Mutational study of a nanobody against a DUF695 domain-containing protein

The target was a DUF695 domain-containing protein from Alphaproteobacteria, with the sequence: MFIRFVCDRPVDGLDARAGFFVAAYELRDDPELDQYSAQYLEDLLAWFRENLQLPDRFSGSKHDREKEFTRGLSWFRPEADEAIDKAWELAAFLEMHGYQIELLKTDRPGNILYADDDQLVADPYAETPR

The starting binder was a 123-residue nanobody: QVQLQESGGGLVQAGSSLRLACAATGSIFKFDAMGWYRQAPGKQRGMVAIISSDGSTDYADSVKGRFTISRDNAKNTVYLQMNSLKPEDTATYYCHAAKSPTSIFSADAVNYWGQGTQVTVSS

This is the structural model for those sequences.
Amino acid sequence: MFIRFVCDRPVDGLDARAGFFVAAYELRDDPELDQYSAQYLEDLLAWFRENLQLPDRFSGSKHDREKEFTRGLSWFRPEADEAIDKAWELAAFLEMHGYQIELLKTDRPGNILYADDDQLVADPYAETPR
Amino acid sequence: QVQLQESGGGLVQAGSSLRLACAATGSIFKFDAMGWYRQAPGKQRGMVAIISSDGSTDYADSVKGRFTISRDNAKNTVYLQMNSLKPEDTATYYCHAAKSPTSIFSADAVNYWGQGTQVTVSS
């Protein structure tokens, strides 16, 4: 099953909760966050930046360049062991700082917009968890 | 609170040029990408041009060779130079900025949008 972590924030333009990176960036930008927590969070976010591919937003499908692509929901593949372990570490950190994080699972993420070995982005079906 | 303010839209004749500007203000100046999207009546909002934090750019095929995106980091401002304008370029143009460790094309990015500026190109 594909895995998605969500927080209690809406997504503009979709009937869905936002992925937990929204909470992570909110927390990082909080001026009251202590220095050690801020560094720990930045290291977690840096791991994702260094170890996940960015979806092909620049030169993949010609048709995708002229579409609003921000409506897709991101999912980890079940085989992405290291990314899932880091995601649990981030989720635990966010919960320690007062965020409510929920795990969603599905075999039906939607119409695939992007996929690689660790992740996919999909336009959700009606039955896809949100 | 991040705010994006567009300027430079207007009514012009086909073949003319316009330059859009978008100034970002607020507590956050580190965006992984900034860009321009447009929406014509009856169409979906579509990507026009994106510039990433490393300076790389991408364009919709319909504007390649005519539009140029650039960024002035000192002013925290992104520009869209639009040359050889056509009536088909008529749309509301929106400034966009994003933070994401995975994608600016996902609902999991932190997305910011401007209010939009109208560009109208007459024959």
């Amino acid at each position: 099953m594909f895995i998605r972590f969500v927080c209690d924030r809406p997504v503009d333009g979709l009937d869905a909760r936002a992925g937990f990176f929204v909470a992570a960036y909110e927390l990082r930008d909080d001026p009251e966050l202590d220095q050690y927590s801020a560094q720990y969070l930045e290291d977690l976010l840096a791991w994702f930046r260094e170890n996940l591919q960015l979806p092909d937003r620049f030169s993949g499908s010609k048709h995708d360049r002229e579409k609003e692509f921000t409506r897709g929901l991101s999912w980890f593949r079940p085989e992405a062991d290291e990314a899932i372990d880091k995601a649990w570490e981030l989720a635990a950190f966010l919960e320690m700082h007062g965020y409510q994080i929920e795990l969603l699972k599905t075999d039906r993420p939607g119409n695939i917009l992007y996929a690689d070995d660790d992740q996919l982005v999909a336009d959700p079906y009606a039955e896809t968890p949100r | 609170q991040v705010q994006l303010q567009e300027s430079g839209g207007g009514l012009v004749q086909a073949g003319s040029s316009l330059r859009l500007a978008c100034a970002a203000t607020g507590s956050i100046f580190k965006f992984d990408a900034m860009g321009w999207y447009r929406q014509a009546p009856g169409k979906q909002r579509g990507m026009v041009a994106i510039i990433s934090s490393d300076g790389s750019t991408d364009y919709a095929d319909s504007v390649k060779g005519r539009f140029t995106i650039s960024r002035d980091n000192a002013k925290n401002t992104v520009y869209l130079q639009m040359n050889s304008l056509k009536p088909e370029d008529t749309a509301t143009y929106y400034c966009h900025a994003a933070k994401s460790p995975t994608s600016i094309f996902s609902a999991d990015a932190v997305n910011y949008w401007g209010q939009g500026t109208q560009v109208t190109v007459s024959s």

Residues are numbered sequentially along each chain, without an antibody numbering scheme. The site combined a helical face of the target (F21, V22, Y25, F48, R49), neighbouring loops (including L52 to F58 and E66 to G72) and strand residues such as R4 and S74. The nanobody initially approached it mainly through CDR3. Every structure and outcome below was computed, and none was measured. Each step was compared with the working design, the best obtained up to that point.

Step 1. The predicted effect of D32W/T57W/P101F/F105E was a large reduction in target engagement, and no reliable complex emerged. In CDR3, P101 had nestled among target F21, Y25, F48 and R49, while F105 lay against target R57 and F69. Binder D32 and T57 had made little contact. Crowding by the new rings, or a charge replacing a nonpolar contact, could have been responsible.

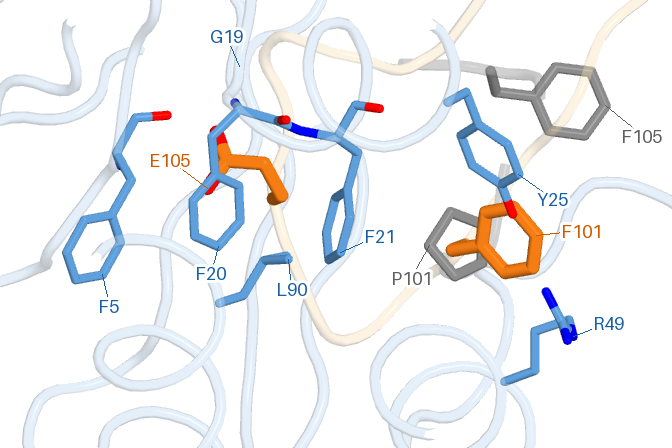
F105E and P101F overlaid on the earlier pose near target F21, Y25 and R49, with old side chains gray, new ones orange and target residues blue. Only one of the repeated predictions is pictured each time, with dashes for its possible hydrogen bonds; the text follows the consensus of the predictions, so the two can differ.

Step 2. A107Y appeared inconsequential for predicted binding and was not retained. The CDR3 tyrosine kept the alanine's contact with target V11 and backbone hydrogen bond to G72, and also reached target L14, R71 and L73. Binder D108, however, lost its hydrogen bonds to target S74, which may have offset the extra packing.

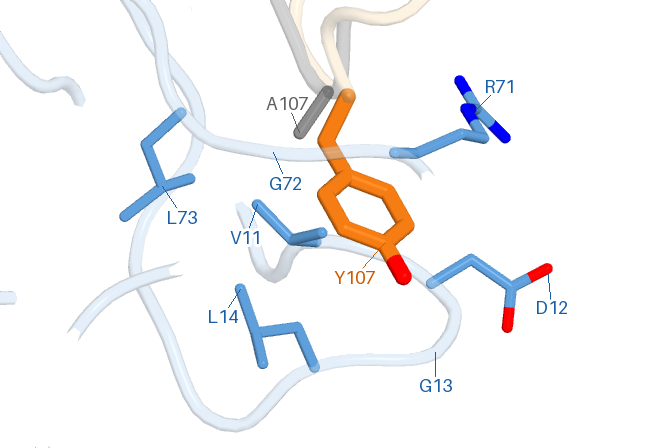
A107Y with target V11, L14, R71, G72 and L73.

Step 3. There was reason to expect much weaker binding from I28M/S103Y/S106T/D108G, which yielded no dependable pose. Binder I28 had rested on target D29, S103 on target P55, and S106 had hydrogen-bonded to target G72 and S74. D108 had formed a salt bridge with target R4 and hydrogen bonds to G19 and S74. Glycine's missing carboxylate was one plausible cause among several.

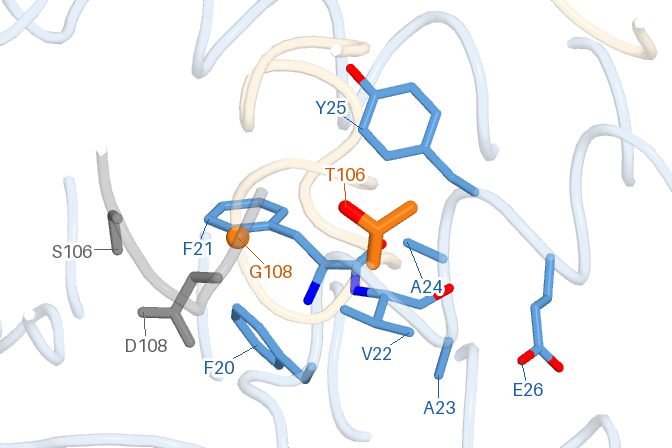
D108G and S106T overlaid on the earlier pose near target F21, V22 and Y25.

Step 4. Adding D108L/V110A was predicted to make binding far weaker, and the complex could not be modelled convincingly. Leucine could not reproduce the polar bonds of binder D108, and alanine shortened the side chain that had covered target V22. Either CDR3 loss might have mattered.

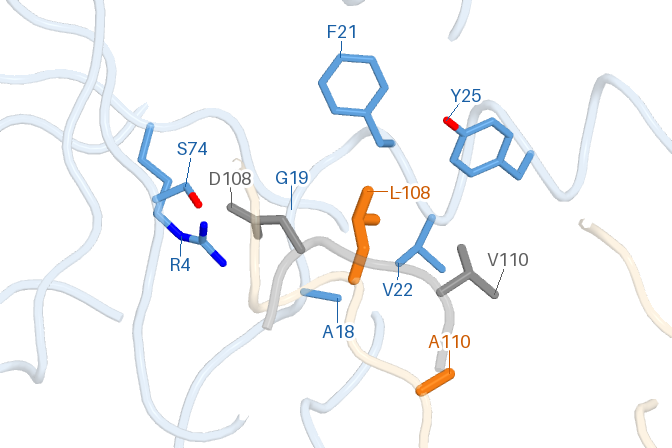
D108L and V110A with target R4, G19, V22 and S74.

Step 5. Predicted binding with S100D/S103L worsened, with no well-defined pose. Binder S100 had only grazed target Y25, and S103 had lain against target P55. These modest contacts did not explain the decline, although added charge and bulk may have disturbed CDR3.

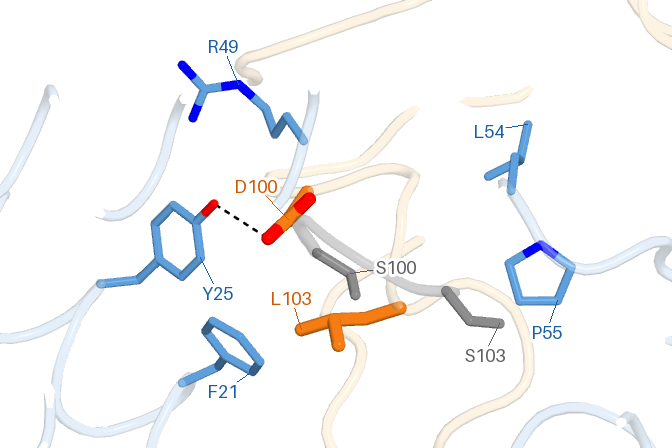
S103L and S100D with target F21, Y25 and P55.

Step 6. With P101A/T102V/F105V/D108L, the target was expected to be held far more weakly, and no credible arrangement was found. The mutations reduced the binder's nonpolar surface at 101 and 105, removed the hydroxyl of T102 beside target F21 and L52, and again eliminated the D108 carboxylate. Their individual costs could not be separated.

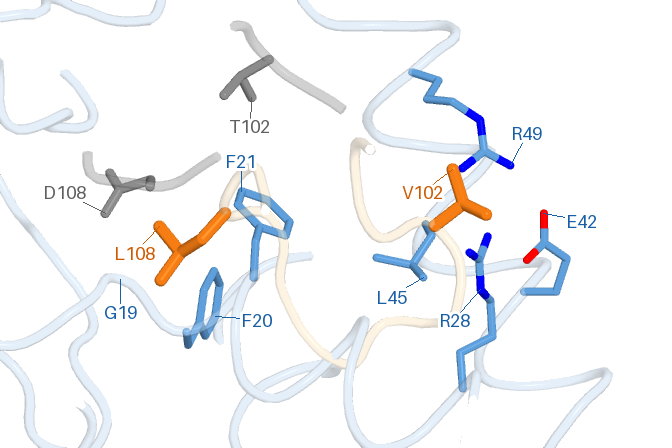
D108L and T102V overlaid on the earlier pose near target G19, F21 and R49.

Step 7. The predicted effect of S103N/F105M on target engagement was negligible, so the starting sequence remained the working design. N103 stayed against target P55, whereas M105 gave up the phenylalanine's packing on target R57 and F69 and merely brushed R71. Binder D108 also lost a hydrogen bond to target S74. The aromatic ring at 105 thus seemed dispensable.

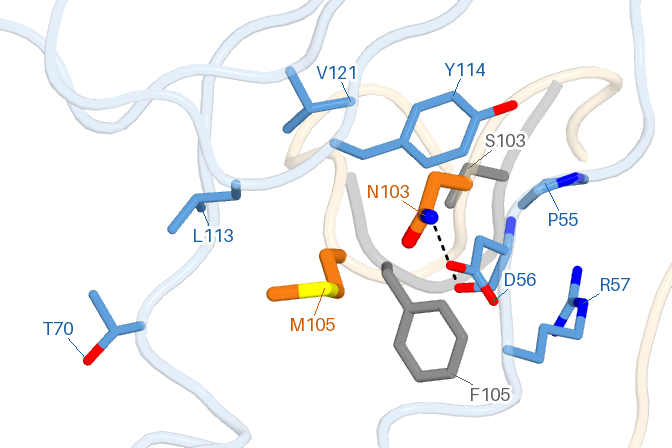
F105M and S103N with target P55, R57 and T70.

Step 8. K30R/S52V/D58N/F105M appeared beneficial to predicted binding and became the working design. In CDR1, K30 had lacked a stable partner, but R30 formed a salt bridge with target E42 and a backbone hydrogen bond with target R28, despite their like charges. In CDR2, V52 exchanged the serine's hydrogen bond to target R57 for nonpolar contact with target L54. Binder N58 lay against target R57, having lost the aspartate's contacts with target F58 and R65. M105 only skimmed target T70 to G72. The new charge pair and hydrophobic contact were plausible contributors, though neither was tested alone.

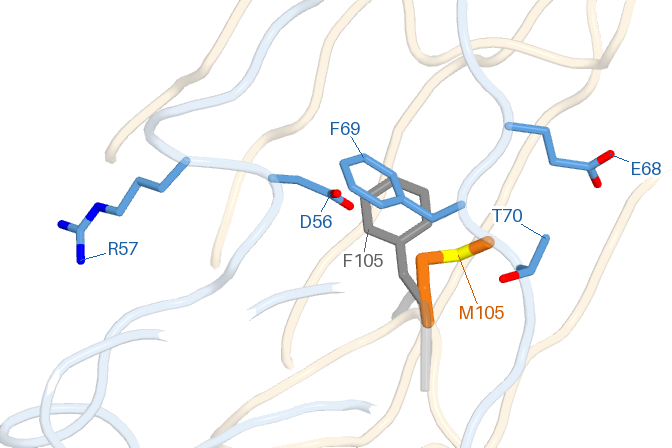
F105M with target R57, F69 and T70.

Step 9. There was reason to expect weaker binding from S53L/S100T/P101R/S103Q. Binder L53 made no lasting contact, T100 met target Y25, and Q103 reached target F21 and S74. R101, however, abandoned the proline's aromatic neighbours and placed a positive charge beside target R49. The pose moved, and salt bridges from binder D32 to target R49 and binder K99 to target D29 gave way to others. Repulsion and poorer packing at 101 offered a likely explanation.

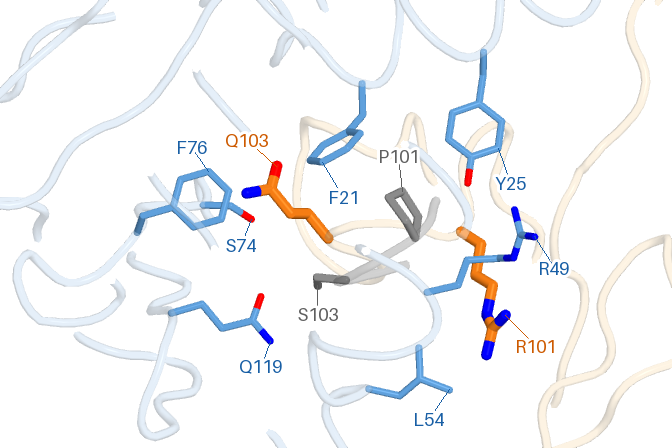
P101R and S103Q with target F21, Y25, R49 and S74.

Step 10. Adding M34L was predicted to make binding much tighter, and the mutation was carried forward. Neither side chain at this CDR1 position contacted the target consistently, so the effect was presumably indirect, perhaps through packing beneath the loops. In the altered pose, binder R30 gained a salt bridge with target D29, I104 met target L54, and framework M47 formed a backbone hydrogen bond with target K67. Binder S106 lost its contacts with target S74 and V121, and A107 its backbone bond to target G72.

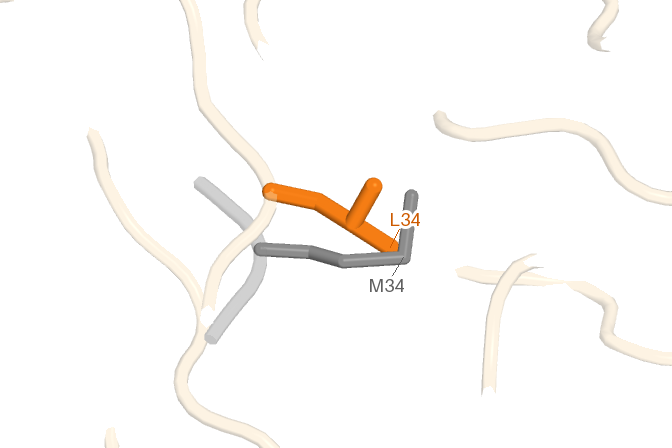
M34L, with no target residue near enough to be drawn.

Step 11. Predicted binding with V52I/S106E worsened sharply. Binder I52 still touched target L54, but E106 lost the serine's hydrogen bond to the target G72 backbone and lay against T70 instead. The binder shifted, giving M105 new packing but breaking the backbone bonds of framework R45 and M47 to target F69 and K67. The long, charged glutamate may have fitted poorly, although the larger isoleucine could also have contributed.

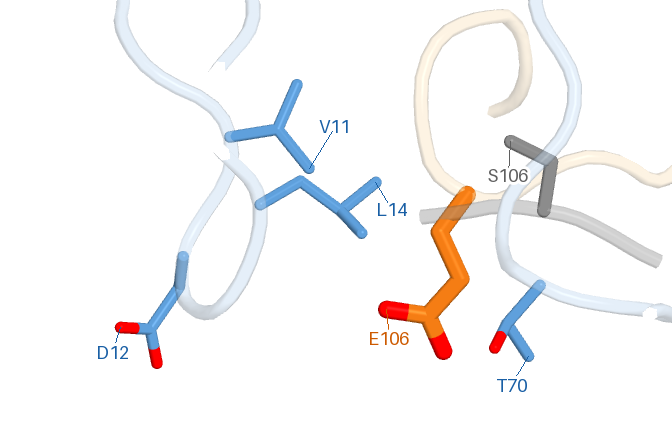
S106E with target V11, D12 and T70, the old binder overlaid on the new pose.

Step 12. With D108N/A109L, the target was expected to be held far more weakly, and no trustworthy pose remained. Asparagine preserved the approximate shape of binder D108 but lacked the charge that paired with target R4. Leucine added bulk where binder A109 had scarcely reached target V22. The result was consistent with a need for that charge, without excluding crowding at 109.

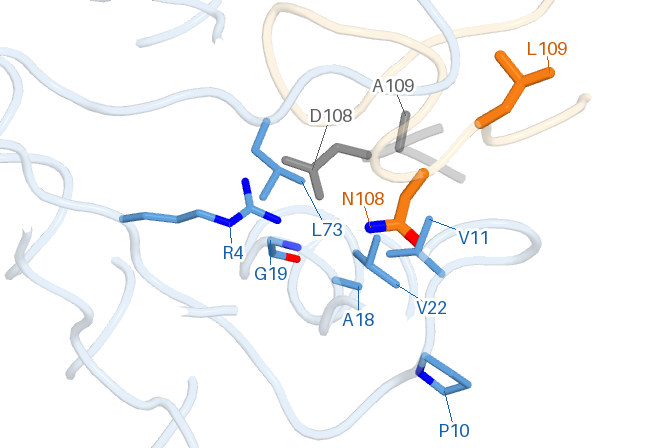
D108N and A109L with target R4, G19 and V22.

Step 13. The predicted effect of F29S/S103N was improved target engagement, and both mutations entered the working design. Binder position 29, in CDR1, had no persistent contact before or after. N103 kept the hydrogen bond to target S74 that serine had by then formed, added another to the G72 backbone, and lay against target V121. The longer amide plausibly bridged these polar groups. Since S103N had accompanied no gain in step 7, any benefit may have depended on the newer pose, or come from F29S.

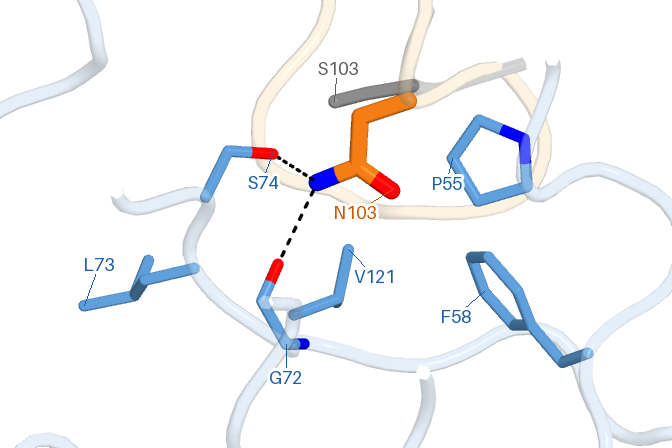
S103N with target G72, S74 and V121.

Step 14. D32V/V52R/T102P/S106V appeared highly detrimental to predicted binding, leaving no reliable model of the complex. The valines could not replace the bonds from binder D32 to target Y25 and R49, or offer the hydroxyl of S106 near target G72. Arginine brought charge to the contact with target L54, and proline constrained CDR3 where T102 had met target L52. Any of these could have contributed.

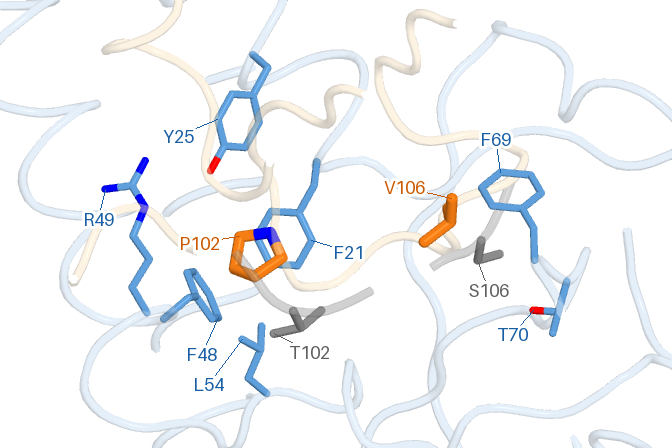
T102P and S106V overlaid on the earlier pose near target F21, Y25, L54 and T70.

Step 15. There was reason to expect that S56R made binding neither stronger nor weaker, and it was not adopted. This CDR2 position went from glancing contact with target R57 to equally slight contact with target L54, suggesting that it lay at the interface's margin.

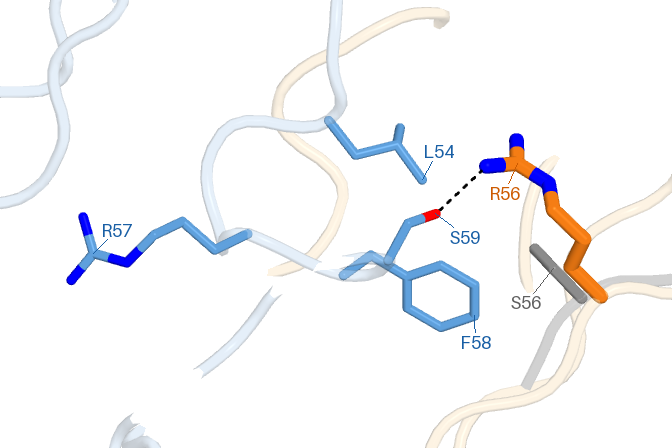
S56R with target L54, R57 and F58.

The best design overall came from step 13 and carried F29S/K30R/M34L/S52V/D58N/S103N/F105M. Its interface was modelled with confidence, and its predicted binding was far better than at the start. Its sequence was: QVQLQESGGGLVQAGSSLRLACAATGSISRFDALGWYRQAPGKQRGMVAIIVSDGSTNYADSVKGRFTISRDNAKNTVYLQMNSLKPEDTATYYCHAAKSPTNIMSADAVNYWGQGTQVTVSS

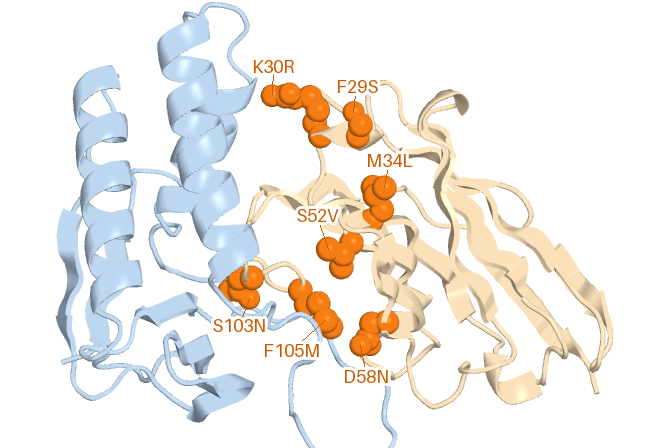
The final complex, with the target pale blue, the binder pale orange and side chains differing from the start shown as orange spheres.

Taken together, the predictions favored a binder whose CDR3 matched both the nonpolar and polar parts of the site. Compact P101 fitted among target F21, Y25, F48 and R49, while binder V52 and I104 covered target L54 and binder V110 covered target V22. Binder N103 and S106 supplied short polar side chains near target G72 and S74, and D108 supplied a carboxylate for target R4. On the helical face, the favored charges were positive at binder 30 and 99, opposite target D29 and E42, and negative at binder 32, opposite target R49. The target's K67 to T70 segment made backbone hydrogen bonds with binder R45, M47, M105 and A107, and its F69 was surrounded by binder Y37, H96, N111 and W113. Leucine at binder 34 gave the only large gain attributable to a single mutation, apparently without touching the target.

The predictions disfavored variants that replaced binder D108, P101 or S106, although each was changed only alongside other positions. Enlarging binder 56 or 107 brought no predicted advantage.